The starting design is a 67-residue minibinder that sits with its β-sheet against a helix and nearby loops of an SMI1/KNR4 family protein from Streptomyces. Nothing was tested in the laboratory: the structures and all effects on binding are computed.

Target sequence: MNNHIETLRALLPLGEPRGGRMDWGRVEAGICSSLPRDYKELIDSCGGGLVDEYLLLLEPGSSHRAYDLERVLGQRLEANEILWDLEPPPPEVTEDNARLIPWATTDNGEYLYWAAAKGVPPEEWRVLINDASSTVWETYGMTCTEFLASVLNRNITSNILWSRFPLEEHTFRSVREM

Starting binder sequence: RLAAEVEERLRARGIETEKFAPDIVEVLVPDFTAYFFERDGEVKFRVKVGDEKSIVDFDEFEAILDQ

The predicted pose of the binder on its target:
């Protein structure tokens, strides 16, 4: 059972659920990809925002450009094309023909993606993490809500993400409050 | 820090730059496409002339500019 949104609400002060829903059909058509159900539910619930003063949870079409999944996706696609002329892509890209779709960033140049492999349901996509200034990648067989809950609970530790993340007392600041 | 030093040296040559992504800077040159980024403590340039792509260091990039 993957009820990680309830876990996240217990860990983070996400606030009142939002009354509106995003037009996911338009979003998915615009990026030419489906997106995982747990992500869509999370964004419909709280929108994008800043987790523990460090991790930027992206939202498609956000008015705050640093939180706009569509903008970051386009920029990372072009950026990775340039960087991969120097260095090999992660195995998920070369071996599994996966497209990398960012769902979170940080203020320190780290990116969190799904590896959207062709023919794989979005709910089965893996989470990948990269420090954009290095060639190191981490891969997690988790959904984005599972990953986020697990790192906030300290059930997992990333060697790429900032060593002071997560905070002792977790925070969330919605983009709409920015 | 290395990026800021590179930007200043390019500006001294009259070459403007523009942030392309948090980790990549576009070098605004008239005859080809160029970007620079930092890797392992070094600055690298990706240069594209027509369909031909190459990765060079700053000394090599300056040599290209001087042609």
């Amino acid at each position: 059972m993957n009820n990680h949104i309830e876990t996240l609400r217990a860990l983070l002060p996400l606030g009142e659920p939002r009354g509106g829903r995003m037009d996911w059909g338009r979003v998915e058509a615009g990026i030419c990809s489906s997106l995982p159900r747990d992500y869509k539910e999370l964004i419909d619930s709280c929108g994008g925002g800043l987790v523990d003063e460090y991790l930027l949870l992206l939202e498609p079409g956000s008015s705050h450009r640093a939180y706009d999944l569509e903008r970051v996706l386009g920029q990372r696609l072009e950026a990775n094309e340039i960087l991969w002329d120097l260095e090999p892509p992660p195995p998920e890209v070369t071996e599994d023909n996966a497209r990398l779709i960012p769902w979170a960033t940080t203020d320190n140049g780290e990116y969190l993606y799904w590896a959207a492999a062709k023919g794989v349901p979005p709910e089965e996509w893996r989470v990948l993490i990269n420090d954009a200034s290095s060639t190191v990648w981490e891969t997690y067989g988790m959904t984005c809500t599972e990953f986020l809950a697990s790192v906030l609970n300290r059930n997992i530790t990333s060697n790429i993400l900032w060593s002071r993340f997560p905070l002792e007392e977790h925070t969330f600041r919605s983009v709409r409050e920015m | 820090r290395l990026a800021a030093e590179v930007e200043e040296r390019l500006r001294a040559r009259g070459i403007e730059t523009e942030k392309f992504a948090p980790d990549i800077v576009e070098v605004l040159v008239p005859d080809f496409t160029a970007y620079f980024f930092e890797r392992d403590g070094e600055v690298k340039f990706r240069v594209k002339v027509g369909d031909e792509k190459s990765i060079v260091d700053f000394d090599e990039f300056e040599a290209i500019l001087d042609q």

The binder's Phe20, Ile24, Tyr35, Phe37 and Ile55 cover a largely nonpolar stretch of the target, made up of Ala79, Ile82, Leu83 and Leu86. Charged residues pair up around it: the binder's Asp23 with the target's Arg76, and the binder's Arg46 and Lys53 with the target's Asp85. Arg39 of the binder forms a salt bridge with the target's Glu87 and hydrogen-bonds to the backbone of a target loop at Ala132 and Ser133.

## Trial 1: Asp23Glu

By the model's reckoning, the Asp23Glu variant is a much stronger binder than the starting design. In the binder loop before the second strand, aspartate pairs with the target's Arg76 and touches its Ala132. Glutamate keeps both interactions and also reaches the target's Leu83. Its extra methylene probably lets the charges meet more comfortably while burying some nonpolar surface. Glu23 is carried forward.

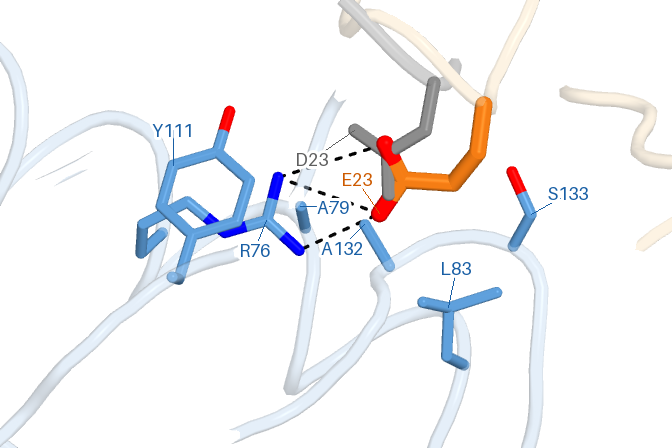
Asp23Glu near the target's Arg76, Leu83 and Ala132, with the old side chain in gray, the new one in orange and target residues in blue. These views use one predicted model apiece and draw its polar contacts as dashes; some don't hold up in repeat predictions, and the text doesn't count them.

## Trial 2: Arg46Tyr

Arg46Tyr appears in the prediction to impair binding to the target. On the binder's fourth strand, arginine lies against the target's Ile82 and forms a salt bridge with its Asp85. Tyrosine keeps only the Ile82 contact, and the binder's Arg39 also loses touch with the target's Ser134. Removing a positive charge beside Asp85 is the likely cost, and Arg46 stays.

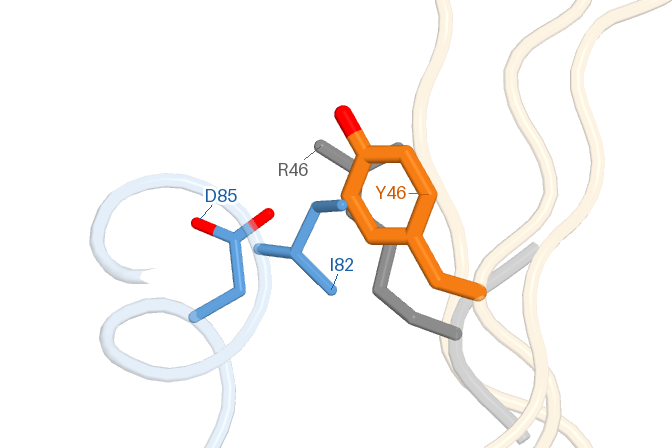
Arg46Tyr beside the target's Ile82 and Asp85.

## Trial 3: Ile24Val

With Ile24Val, the modelled association with the target deteriorates sharply. Isoleucine, on the binder's second strand, rests on the target's Ala79, Ile82 and Leu83, whereas valine only grazes Ala79 and Ile82. Elsewhere, the binder's Ile55 leaves the target's Leu86, and its Phe20 gains a backbone hydrogen bond to the target's Gln75. One carbon shorter, valine seems unable to fill the space against the helix. The substitution is dropped.

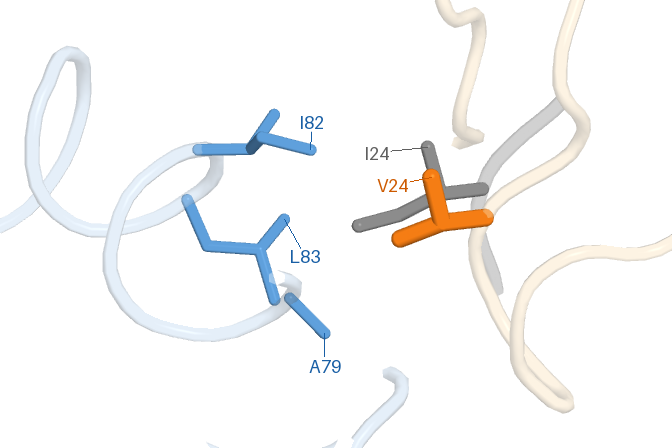
Ile24Val facing the target's Ala79, Ile82 and Leu83.

## Trial 4: Arg39Met

The Arg39Met variant is predicted to be a far weaker binder than the best design so far. From the binder's third strand, arginine pairs with the target's Glu87 and hydrogen-bonds to the backbone of Ala132, Ser133 and Ser134. Methionine touches the target's Leu83, Ser134 and Thr135, but has neither a charge nor a side-chain donor. A new backbone hydrogen bond between the binder's Asp40 and the target's Ser133 apparently cannot replace the lost polar network. Arg39 is retained.

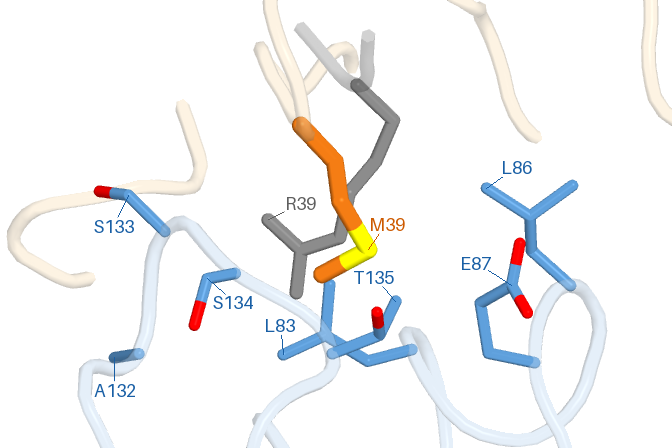
Arg39Met among the target's Leu83, Glu87 and loop residues Ala132 to Thr135.

## Trial 5: Arg39Leu

Arg39Leu is expected to impair binding severely. The model cannot place this variant on the target with confidence, so no contacts can be assigned to the leucine. A nonpolar side chain could not reproduce arginine's bonds to the target's Glu87 and loop backbone, which is a plausible but unconfirmed explanation. The substitution is discarded.

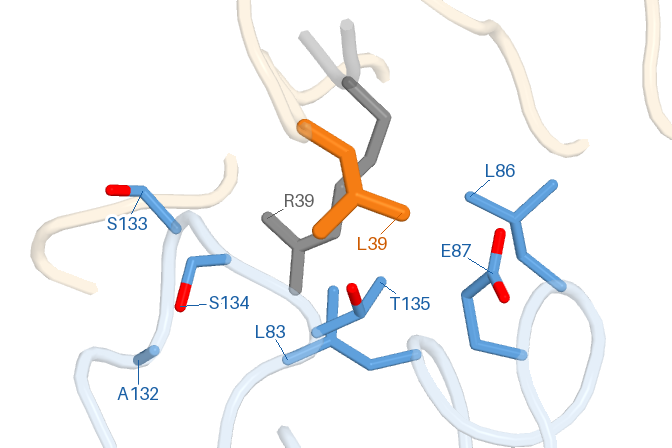
Arg39Leu shown with the target's Glu87 and loop residues Ala132 to Thr135.

## Trial 6: Lys53Arg

With Lys53Arg, the computed association seems to hold. On the binder's fifth strand, lysine forms salt bridges with the target's Glu81 and Asp85 in this design. Arginine preserves them and lies closer against Asp85. The binder's Arg46 also picks up a salt bridge to Glu81, while its Arg39 loses contact with the target's Ser134. The two cations appear interchangeable here, and Lys53 remains.

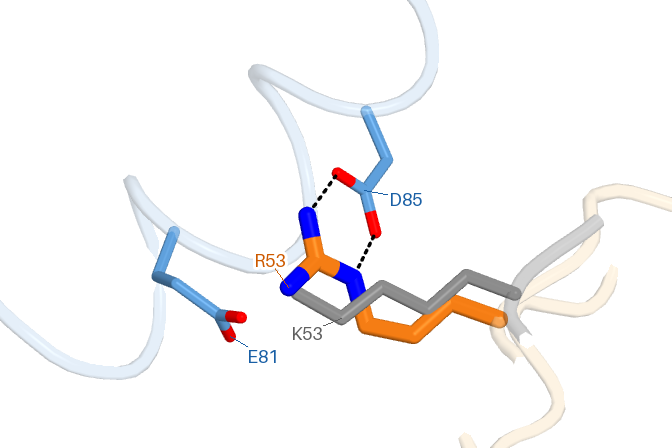
Lys53Arg beside the target's Glu81 and Asp85.

## Trial 7: Phe37Leu

According to the model, the Phe37Leu variant is a stronger binder than the best design so far. Phenylalanine, on the binder's third strand, touches the target's Ile82, Leu83 and Leu86, while leucine here touches only Leu86. The contacts do not explain the gain, although a smaller nonpolar side chain might let the sheet settle more easily on the helix. Leu37 is carried forward with Glu23.

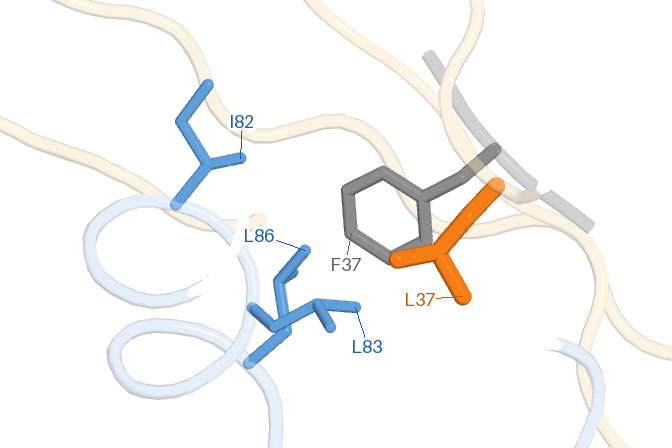
Phe37Leu facing the target's Ile82, Leu83 and Leu86.

## Trial 8: Glu23Leu

Glu23Leu appears to impair predicted binding greatly. The binder's glutamate pairs with the target's Arg76 and touches Leu83 and Ala132, but leucine meets only Ser133. The neighboring Pro22 shifts from the target's Gly109 and Tyr111 to Ala132, and the binder's Arg39 loses its hydrogen bond to the Ala132 backbone. The acidic group probably helps hold this binder loop in position as well as complementing Arg76. Glu23 is kept.

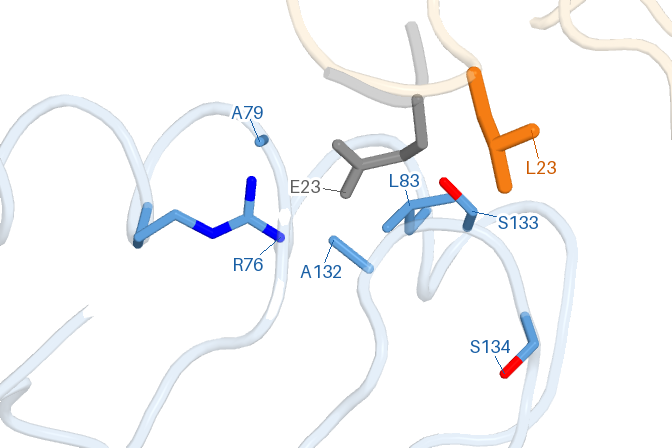
Glu23Leu near the target's Arg76, Leu83, Ala132 and Ser133.

## Trial 9: Phe20Trp

With Phe20Trp, the association seems to deteriorate in the model. At this position on the binder's first strand, both aromatic side chains lie against the target's Glu78, Ala79 and Ile82. The larger indole finds no new partner, and the contacts give no clear reason for the decline. Phe20 stays.

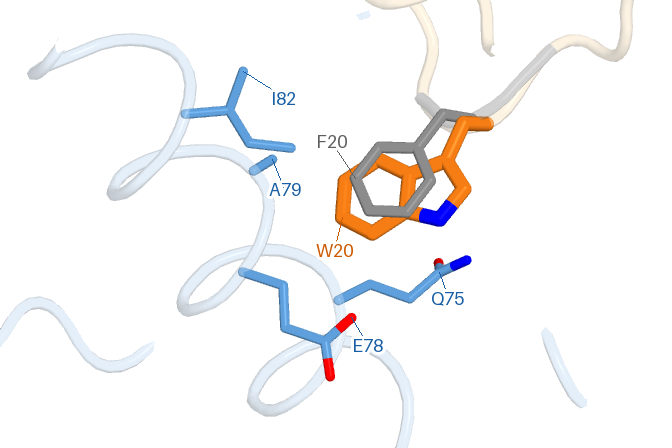
Phe20Trp against the target's Glu78, Ala79 and Ile82.

## Trial 10: Arg39Trp

By the model's reckoning, the Arg39Trp variant binds far more weakly than the best design so far. The binder's tryptophan touches only the target's Leu86, giving up arginine's salt bridge with Glu87 and its hydrogen bonds to the loop backbone. An indole has a donor, but it is rigid and uncharged, and seems a poor replacement for a guanidinium group that can engage several acceptors at once. The substitution is not kept.

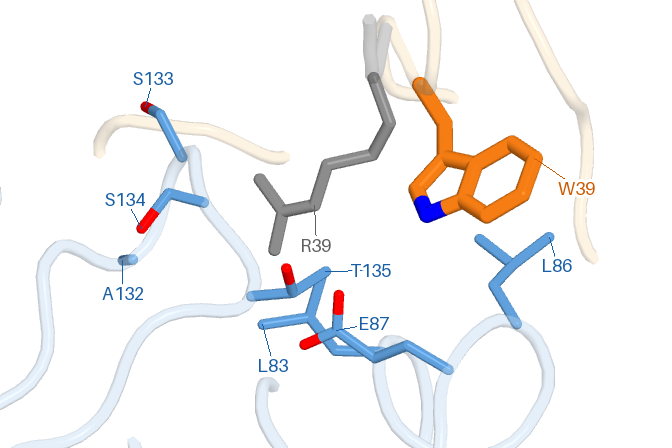
Arg39Trp among the target's Leu86, Glu87 and loop residues Ala132 to Thr135.

## Trial 11: Lys53Met

Lys53Met appears to have essentially no effect on computed binding. The binder's methionine lies against the target's Asp85 as lysine does, but cannot form the salt bridge. Together with the arginine variant, this suggests that position 53 is tolerant and that its charge contributes little, perhaps because the binder's Arg46 also pairs with Asp85. With no gain on offer, Lys53 remains.

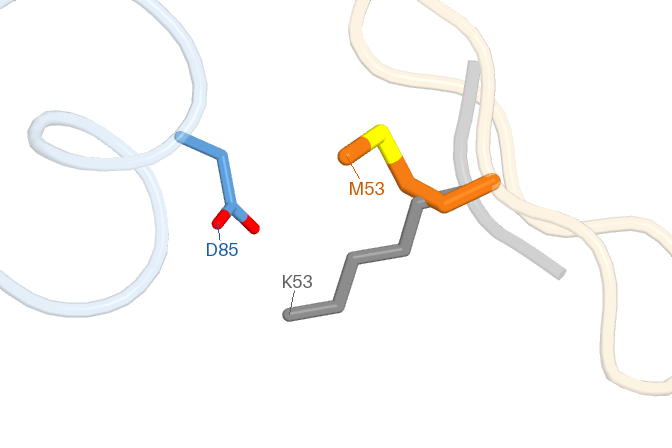
Lys53Met beside the target's Asp85.

## Trial 12: Arg46Tyr with Leu37 present

With Arg46Tyr, now made in the design carrying Leu37, the predicted association again deteriorates. This time the binder's tyrosine touches both Ile82 and Asp85 of the target and hydrogen-bonds to Asp85. That neutral bond seems not to make up for arginine's salt bridge, so charge probably matters more at position 46 than at position 53. Arg46 is retained.

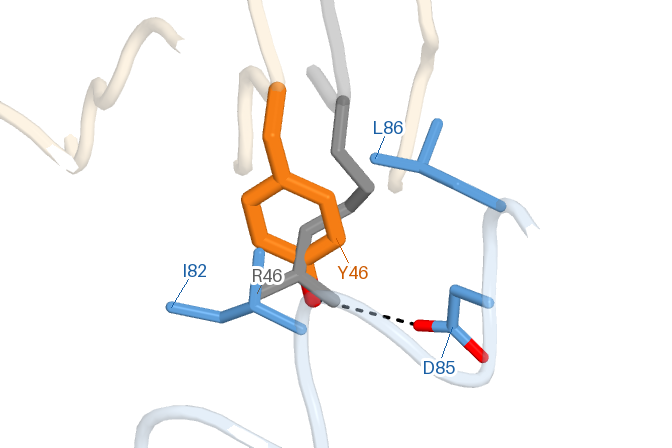
Arg46Tyr near the target's Ile82, Asp85 and Leu86.

## Trial 13: Ile24Leu

The Ile24Leu variant is modelled as a stronger binder than the best design so far. Leucine keeps the contacts with the target's Ala79 and Ile82 and gives up Leu83. The gains lie elsewhere on the binder: Pro22 meets the target's Ala132, Lys44 hydrogen-bonds to the backbone of Leu86, and Arg46 settles against Asp85. Leucine has the same volume as isoleucine but branches farther from the backbone, which may seat the whole sheet better. Leu24 is carried forward with Glu23 and Leu37.

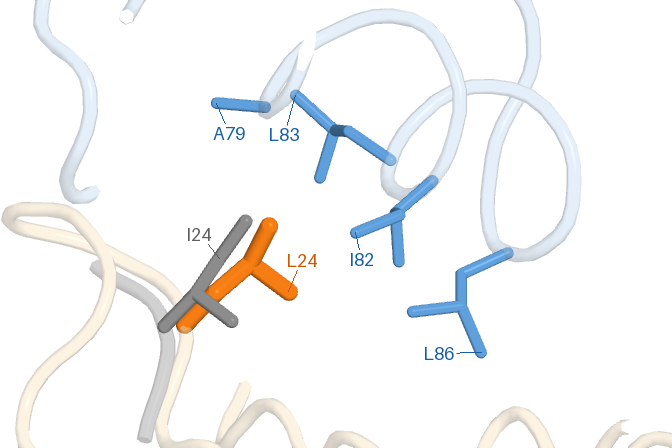
Ile24Leu facing the target's Ala79, Ile82, Leu83 and Leu86.

## Trial 14: Arg39Thr

Arg39Thr is predicted to impair binding drastically. The binder's threonine only brushes the target's Glu87 and Thr135, and its Leu37 loses a contact that it makes with the target's Leu83 in this design. Although polar, threonine is short and uncharged, and reproduces neither the salt bridge nor the hydrogen bonds to the loop. As with methionine, leucine and tryptophan, the loss of that network is the likely cause. Arg39 stays.

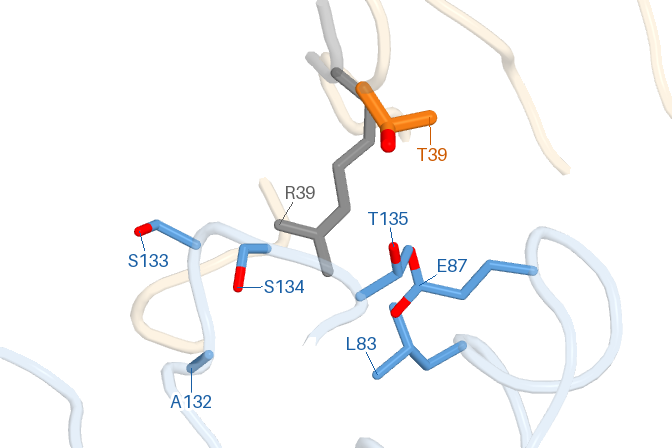
Arg39Thr near the target's Glu87 and loop residues Ala132 to Thr135.

## Trial 15: Leu24Phe

With Leu24Phe, the computed association deteriorates markedly. Phenylalanine reaches the target's Leu83 and Leu86 in addition to Ala79 and Ile82. However, the binder's Glu23 and Leu37 both lose Leu83, and its Lys44 loses the hydrogen bond to the Leu86 backbone. The ring seems to gain contacts by crowding out its neighbors. Given the valine result, this site appears to accept only a narrow range of sizes, and Leu24 is kept.

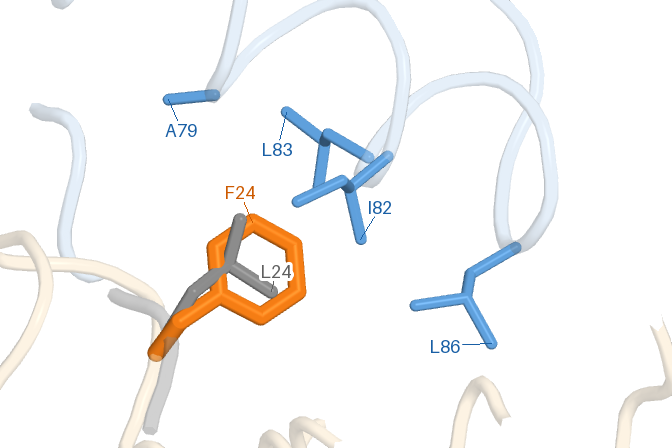
Leu24Phe against the target's Ala79, Ile82, Leu83 and Leu86.

## The final design and the target's preferences

The best design overall is Asp23Glu+Ile24Leu+Phe37Leu. It is predicted to bind far better than the starting design, and its interface is modelled with confidence.

Final binder sequence: RLAAEVEERLRARGIETEKFAPELVEVLVPDFTAYFLERDGEVKFRVKVGDEKSIVDFDEFEAILDQ

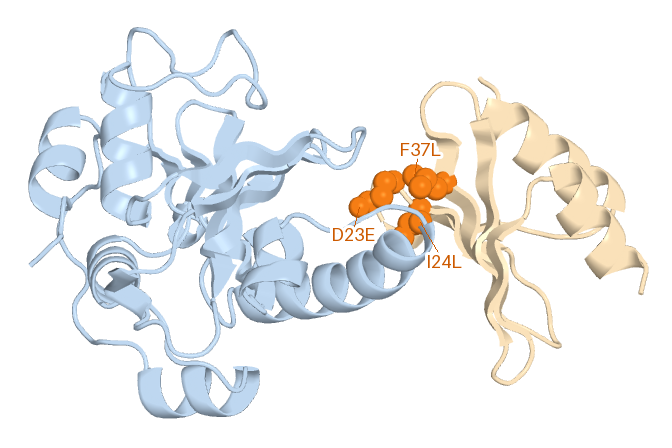
The whole final complex, with the target in pale blue, the binder in pale orange and the side chains that differ from the start as orange spheres.

The predictions favor a binder that covers the target's Ala79, Ile82, Leu83 and Leu86 with nonpolar side chains of well-matched size. Leucine is preferred at binder positions 24 and 37, and phenylalanine over tryptophan at position 20. Tyr35 and Ile55 also line this surface but were not varied.

Around that patch, the predictions favor specific charged partners: glutamate at binder position 23 for the target's Arg76, arginine at 46 for Asp85, and arginine at 39 for Glu87 and the backbone of Ala132 to Ser134. Every replacement tried for Arg39 is heavily penalized, whereas position 53 accepts lysine, arginine or methionine about equally. The changes to avoid, as modelled, are removing the charge at 23, 39 or 46, shortening position 24 to valine, and adding aromatic bulk at 20 or 24, even when the larger ring touches more of the target.